# Fitting a three-helix minibinder to TatB

The surface this binder covers is made of a short loop, two helical stretches and a nearby histidine. The loop offers valine, cysteine and proline side chains along with exposed backbone, while the helices mix nonpolar patches with glutamines and charged residues. It belongs to the preprotein translocase subunit TatB from a Nitrososphaerota archaeon, and the sequence used may be just one domain of that protein.

Target sequence: MSKEIEISNEEITELETNSSSIDMEGEVCPYPQIIAREELKKIEPGGIVIIKTDHVMATKAVPQSVIEEISKYGIWKSGAGQYKIVLWKKSK

The binder was a 67-residue miniprotein with three helices, all of which reached the target.

Starting binder sequence: SDRAFRRLWEALAQAVVRKFRRNGAAEPDGERDAREYLRELRANLPLAASDPEKRRKFIAFAREFLQ

In silico complex, binder last:
């Protein structure tokens, strides 16, 4: 089962150097989940998808919707109602 | 048709709720998250039904998710 980790400001900056985030602010469920799955299909095994959202339920629902496709996931929180969901695609 | 779309919408909602309940058994809030998600998904149905692009994306996602 994938383990949720908390992502620090330094970590998210580094992760976004290699992978741009997808802006899903203002989108409601299940659309962040839909986009996350679509993007996971486009990237190489072992790659990363980052979803930006202002909807806290998405931080729970997105990982669960793709749990079988990812090895782990992390949540970055701005402290001001913004979140980034980081999904690591399984290598195989 | 709108009837078929609503049936697919409900089927997805229930499938996702089952995942929350299954994974949330180890979490105190798993059942609460499941109920909250279901309520939200049902409230969002009119938006998806009224927008052809959102409708199309949902149908593709749900068919794959539910197989």

All effects on binding described here were estimated from computed structures, and none has been tested in the lab. Each step applied one or more edits to the template, meaning the best design so far, and was compared with it. Edited residues always belong to the binder.

## 1. Ala48→Trp/Lys54→His

Ala48, on helix 2, rested against the target's Tyr31. Lys54, on helix 3, touched the same tyrosine, made a backbone hydrogen bond with it and formed a salt bridge with the target's Glu27. The double edit was inferior by the score.

Trp48 reached the target's Pro30, Tyr31 and Ile34, but His54 made no lasting contact. Losing the lysine's interactions may have outweighed the added packing, though the two edits cannot be judged separately.

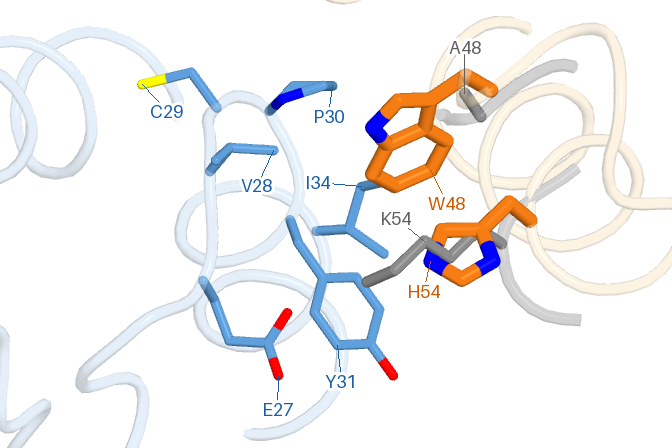
Ala48→Trp/Lys54→His beside target residues Glu27 to Tyr31 and Ile34, with old side chains in gray, new ones in orange and the target's in blue. Only one of the repeated predictions is pictured each time, with dashes for its possible hydrogen bonds; some don't hold up in repeat predictions, and the text doesn't count them.

## 2. Ala48→Phe

Ala48, whose methyl group touched only the target's Tyr31, became phenylalanine. The modelled interface improved, and this design became the template.

The ring lay across the target's Cys29, Pro30 and Tyr31, suggesting that a flat, nonpolar group of this size suits the patch. Elsewhere, binder Lys57 gained contact with target Ile34, binder Phe20 left target Gln64, and binder Lys54 lost its backbone hydrogen bond.

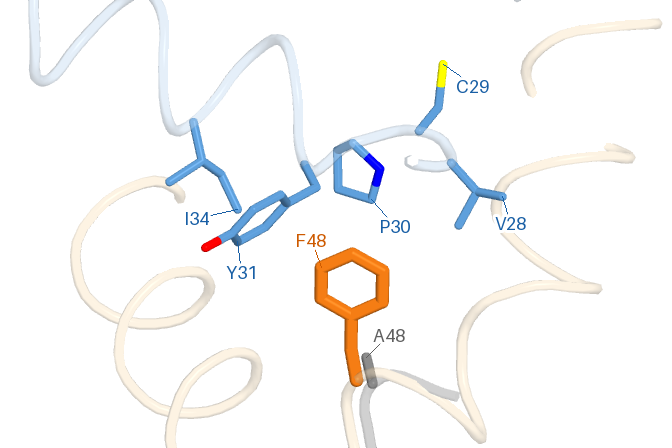
Ala48→Phe with the target's Cys29, Pro30 and Tyr31.

## 3. Phe48→Met/Glu64→Asp

Phe48 covered the target's Cys29, Pro30 and Tyr31, while Glu64, on helix 3, formed salt bridges with its Arg37 and Lys41. Together, the edits were expected to reduce affinity, and neither was kept.

Asp64 preserved the salt bridges, but Met48 missed Cys29. The binder's Trp9 and Phe58 also slipped off the target's Pro30 and Ile34, respectively. Poorer packing is a plausible cause, although the shorter acid may have contributed.

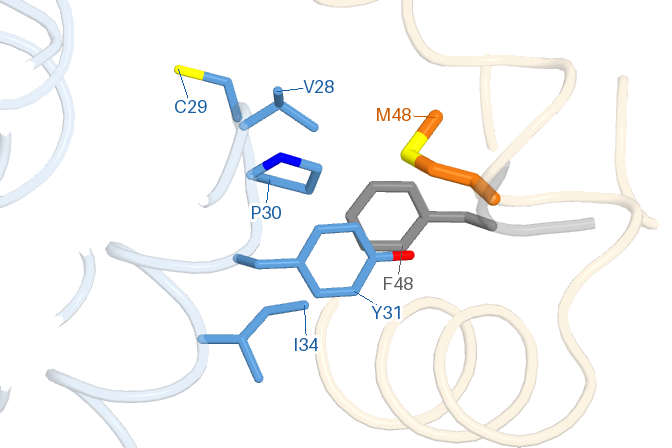
Phe48→Met near target residues Val28 to Tyr31 and Ile34.

## 4. Trp9→Ile/Tyr37→Met

Trp9, on helix 1, leaned on the target's Pro30. Tyr37, on helix 2, sat against the target's Cys29, Met57 and Ala61 and hydrogen-bonded to its Gln33. Replacing both was predicted to be damaging.

Ile9 had no stable contact, Met37 retained only Ala61, and the binder's Lys54 lost its hold on the target. Some contacts formed elsewhere, but they apparently could not replace what the two aromatic residues had supplied.

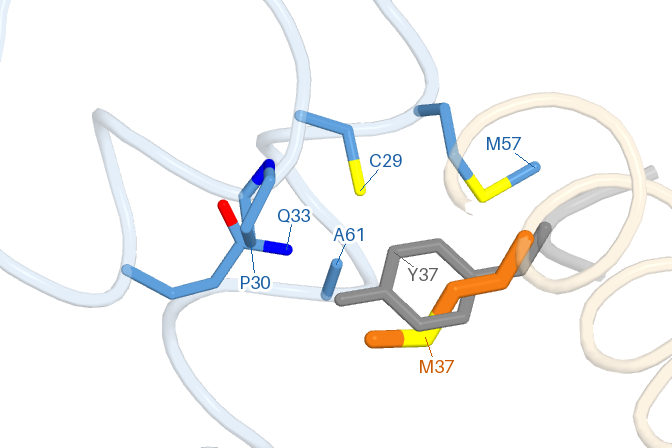
Tyr37→Met among the target's Cys29, Gln33, Met57 and Ala61.

## 5. Asn23→His

Asn23, on helix 1, made a hydrogen bond to the target's Gln64. Histidine was predicted to be tolerated, with no clear gain, so the template kept asparagine.

His23 maintained the bond and also rested against Gln64. Either polar side chain seemed an adequate partner for the glutamine.

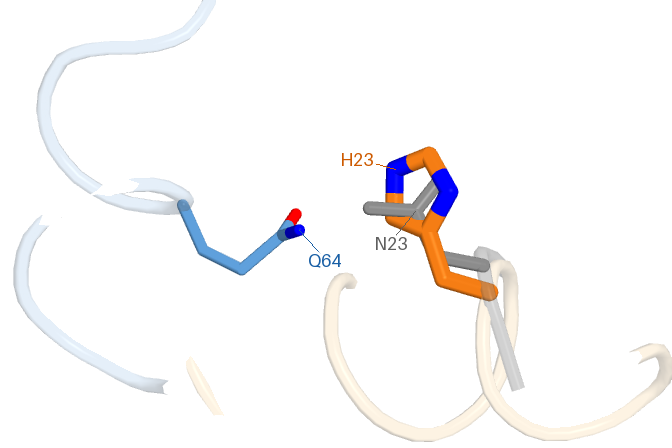
Asn23→His next to the target's Gln64.

## 6. Lys54→Tyr

Lys54 paired its charge with the target's Glu27 and lay along the target's Tyr31. With tyrosine there, the design was about level by the score, and the template stayed as it was.

Tyr54 hydrogen-bonded to Glu27 and still touched Tyr31, while binder Glu40 gained contact with target Met57. A nonpolar body with a polar tip probably let tyrosine do both of the lysine's jobs.

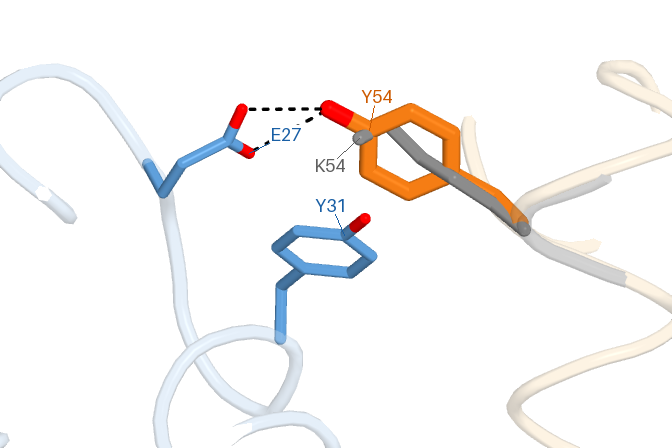
Lys54→Tyr with the target's Glu27 and Tyr31.

## 7. Asn44→Trp/Lys54→Tyr

The same tyrosine edit came with a tryptophan on helix 2, where Asn44 touched the target's Val28 and hydrogen-bonded to the backbone of its Cys29. This combination was far inferior by the score.

The binder could not be placed reliably on the target, so there were no new contacts to interpret. Because Tyr54 alone had been tolerated, Trp44 was the likely cause, perhaps through its bulk and the loss of the backbone bond.

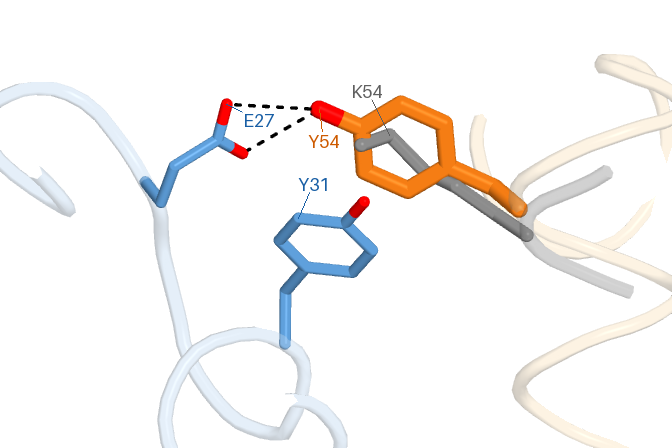
Lys54→Tyr, one of the paired edits, beside the target's Glu27 and Tyr31.

## 8. Phe61→Val

Phe61, on helix 3, lay against Gln33, Ile34 and Arg37 of a target helix. With valine in its place, the modelled interface deteriorated.

Val61 kept Ile34 and Arg37 but fell short of Gln33, and the salt bridge from binder Glu64 to target Arg37 disappeared. A small branched side chain probably could not span the surface that the ring had covered.

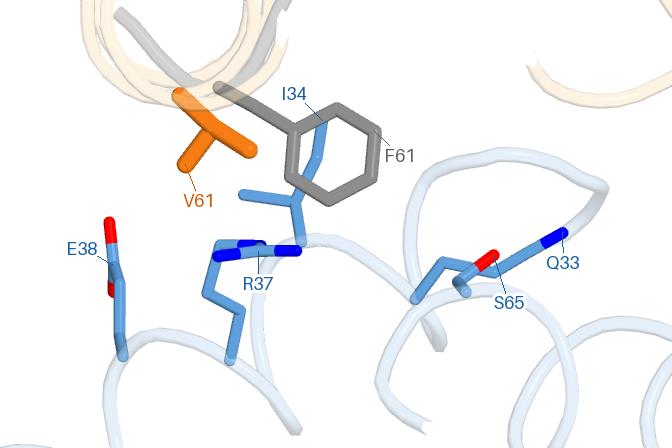
Phe61→Val facing the target's Gln33, Ile34 and Arg37.

## 9. Phe48→Tyr

This edit added a hydroxyl to the ring covering the target's Cys29, Pro30 and Tyr31. It was expected to reduce affinity, and Phe48 remained.

Tyr48 retained that packing and added hydrogen bonds to the target backbone at Val28 and Tyr31. However, binder Lys54 came away from target Tyr31, binder Phe58 from target Ile34, and binder Glu64 from target Arg37. Accommodating the hydroxyl may have cost more than its bonds returned.

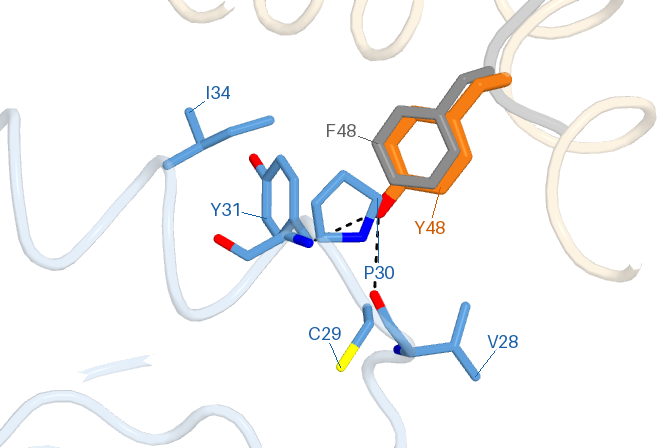
Phe48→Tyr alongside target residues Val28 to Tyr31.

## 10. Phe61→Ile

Isoleucine replaced the ring that spanned the target's Gln33, Ile34 and Arg37. The edit was predicted to be severely damaging.

Ile61 touched the target's Ile34, Arg37 and Glu38. As with valine, the Gln33 contact and binder Glu64's bridge to Arg37 were lost, and here binder Lys57 also shifted from target Ile34 to Ile35. Side chains branched near the backbone may fit this helical site poorly, but the contacts do not explain why isoleucine fared so badly.

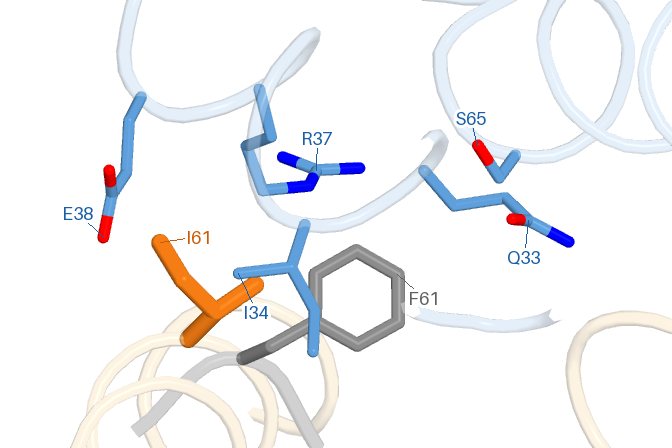
Phe61→Ile with the target's Gln33, Ile34, Arg37 and Glu38.

## 11. Phe65→Trp

Phe65, near the end of helix 3, touched the target's Ser65. Enlarging it to tryptophan left predicted affinity about the same, and the edit was not carried forward.

Trp65 touched both Ser65 and the target's Arg37, and hydrogen-bonded to the Ser65 backbone. Binder Glu64 lost its bridge to Arg37, so gains and losses may have cancelled.

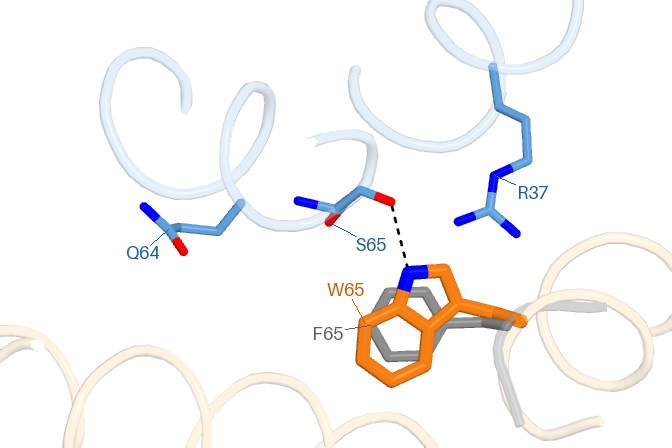
Phe65→Trp near the target's Arg37, Gln64 and Ser65.

## 12. Asn44→Phe

Phenylalanine replaced the asparagine that met the target's Val28 and bonded to its Cys29 backbone. The modelled interface deteriorated sharply.

Phe44 still touched Val28, but its side chain could not make the hydrogen bond, and binder Leu41 lost contact with Cys29. The ring may have left a polar backbone group covered and without a partner.

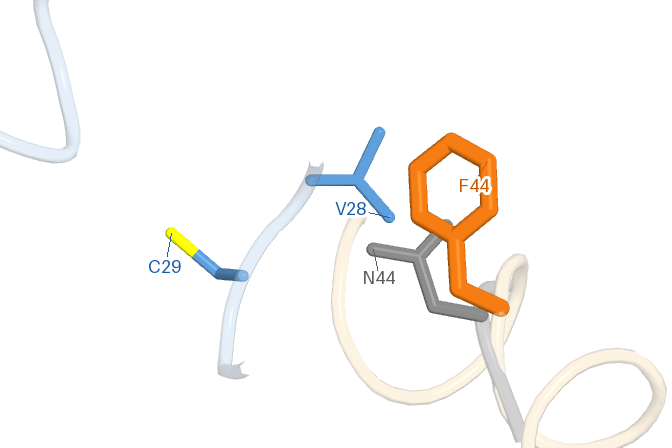
Asn44→Phe beside the target's Val28 and Cys29.

## 13. Phe48→Val

The ring lying over the target's Cys29, Pro30 and Tyr31 was exchanged for valine. By the score, the variant was inferior to the template.

Val48 only grazed Pro30, and binder Lys57 lost contact with target Ile34. Valine was probably too short to reach across this patch.

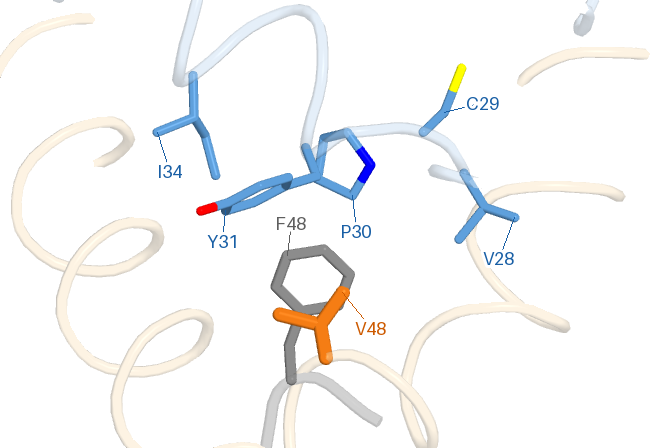
Phe48→Val opposite the target's Cys29, Pro30 and Tyr31.

## 14. Asn44→Ile

Asn44, the partner of the target's Val28 and Cys29 backbone, became isoleucine, a nonpolar residue closer to its own size than the aromatics. This was expected to reduce affinity greatly.

No dependable bound arrangement emerged. The result suggested that ring bulk was not the only problem at this position, and that the hydrogen-bonding amide itself mattered.

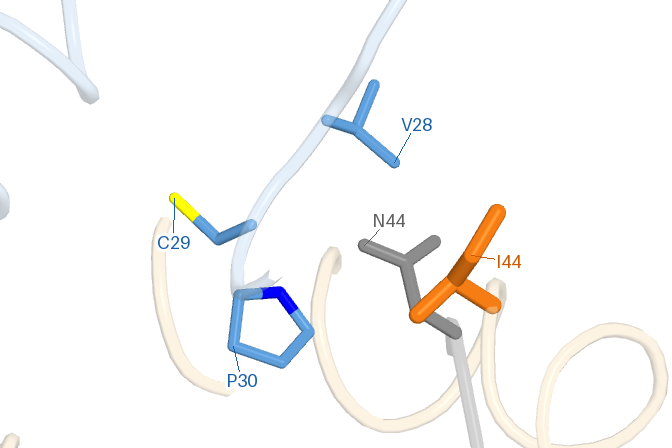
Asn44→Ile with the target's Val28, Cys29 and Pro30.

## 15. Gly24→Met/Phe65→Leu

Gly24, on helix 1, had no consistent contact with the target, while Phe65 rested on the target's Ser65. The pair was far superior by the score, and both edits entered the template.

Met24 reached the target's Gln64, and Leu65 settled against its Arg37 instead of Ser65. Binder Phe20 also regained Gln64, and binder Lys57 picked up target Ile35. Added packing around Gln64, a better fit at Arg37 and a steadier helix without glycine could all have helped. Neither edit was tried alone, so the credit cannot be divided.

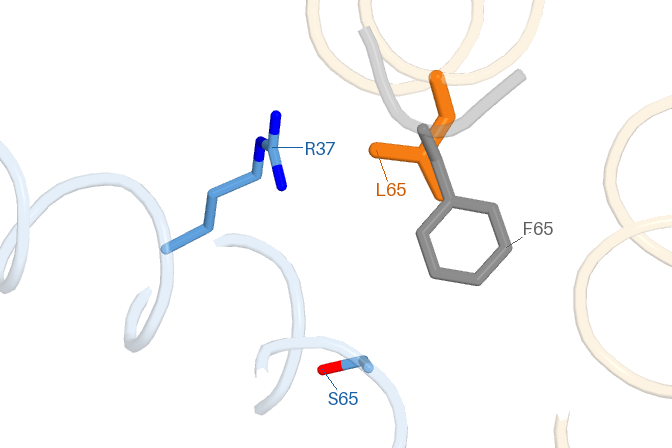
Phe65→Leu near the target's Arg37 and Ser65.

## 16. Lys57→Arg

In the new template, Lys57 on helix 3 ran along the target's Tyr31, Ile34 and Ile35 and formed a salt bridge with its Glu38. Arginine was predicted to be tolerated without advantage, so lysine stayed.

Arg57 kept the salt bridge and traded the packing for a hydrogen bond to Tyr31. The positive charge common to both residues may be what matters most here.

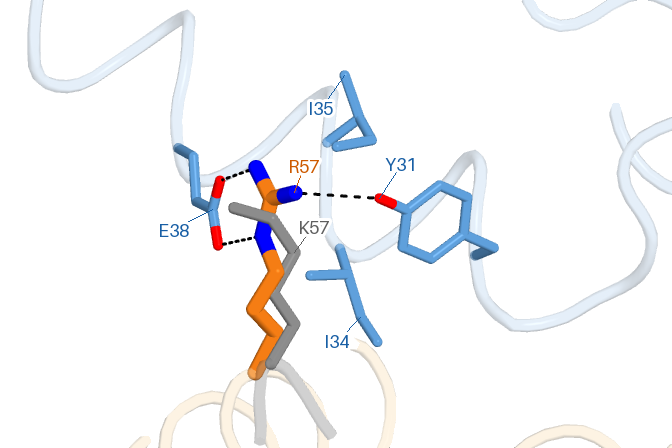
Lys57→Arg among the target's Tyr31, Ile34, Ile35 and Glu38.

## 17. Asn44→Tyr

Asn44 still touched the target's Val28 and bonded to its Cys29 backbone when tyrosine took its place. The prediction was of a highly damaging edit, and the template was unchanged.

Tyr44 retained only the Val28 contact. Its hydroxyl can form hydrogen bonds, but probably sat too far out to stand in for the short amide.

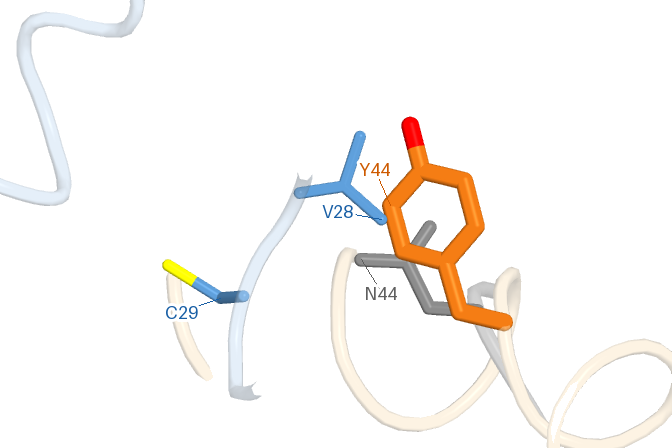
Asn44→Tyr next to the target's Val28 and Cys29.

## 18. Val16→Met

Val16, on helix 1, made no persistent contact with the target. Methionine there was expected to enhance affinity, and the edit was kept.

Met16 reached the target's Pro30 and Gln33, with no contacts lost elsewhere. Its longer, flexible side chain likely filled space that valine could not reach.

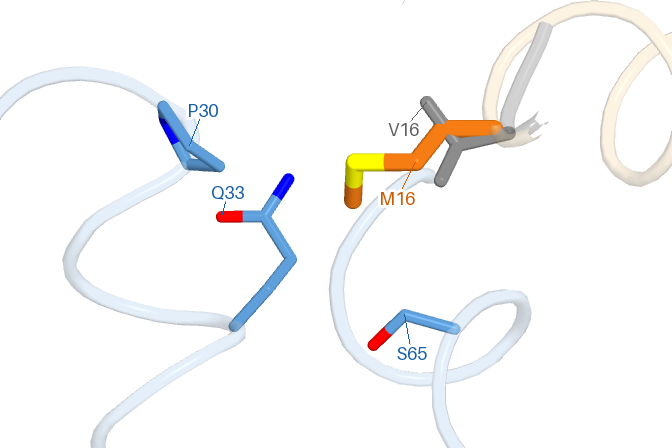
Val16→Met with the target's Pro30, Gln33 and Ser65.

## The resulting design

The best design in the series carried Val16→Met/Gly24→Met/Ala48→Phe/Phe65→Leu. It was far superior to the start by the score, and its interface was predicted with confidence.

Final binder sequence: SDRAFRRLWEALAQAMVRKFRRNMAAEPDGERDAREYLRELRANLPLFASDPEKRRKFIAFARELLQ

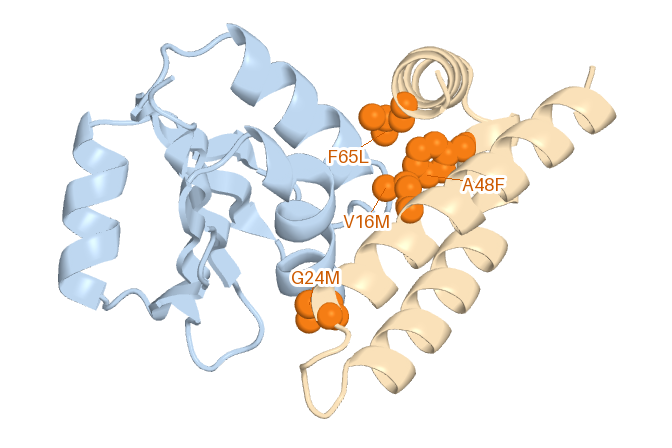
The final complex, with the target in pale blue, the binder in pale orange and side chains that differ from the start as orange spheres.

## What this target wants from a binder

The predictions favor a precise polar contact with the target's loop, surrounded by nonpolar packing. Binder Asn44 supplied that contact at the target's Cys29 backbone, and every aromatic or aliphatic replacement tried was predicted to be very damaging. Around the target's Pro30, the favored design gathered Trp9, Met16, Leu41, Phe48 and Phe58. Binder position 48 did best with phenylalanine, ahead of smaller residues and tyrosine, and position 16 benefited from methionine's reach.

Along the target's helices, the predictions favor phenylalanine at binder position 61 over valine or isoleucine. They also support keeping the binder's Tyr37 with Trp9, and Met24 with Leu65, although the evidence for each comes from paired edits. The binder's Lys54, Lys57 and Glu64 complemented the target's Glu27, Glu38 and Arg37/Lys41, respectively. Binder positions 23, 54 and 57 accepted substitutes that kept a polar link to the same partner.

The models argue against giving up the backbone hydrogen bond, shrinking the rings at binder positions 48 and 61, or adding contacts that displace neighboring ones. They favor extending short side chains toward uncovered target surface while the established anchors stay in place.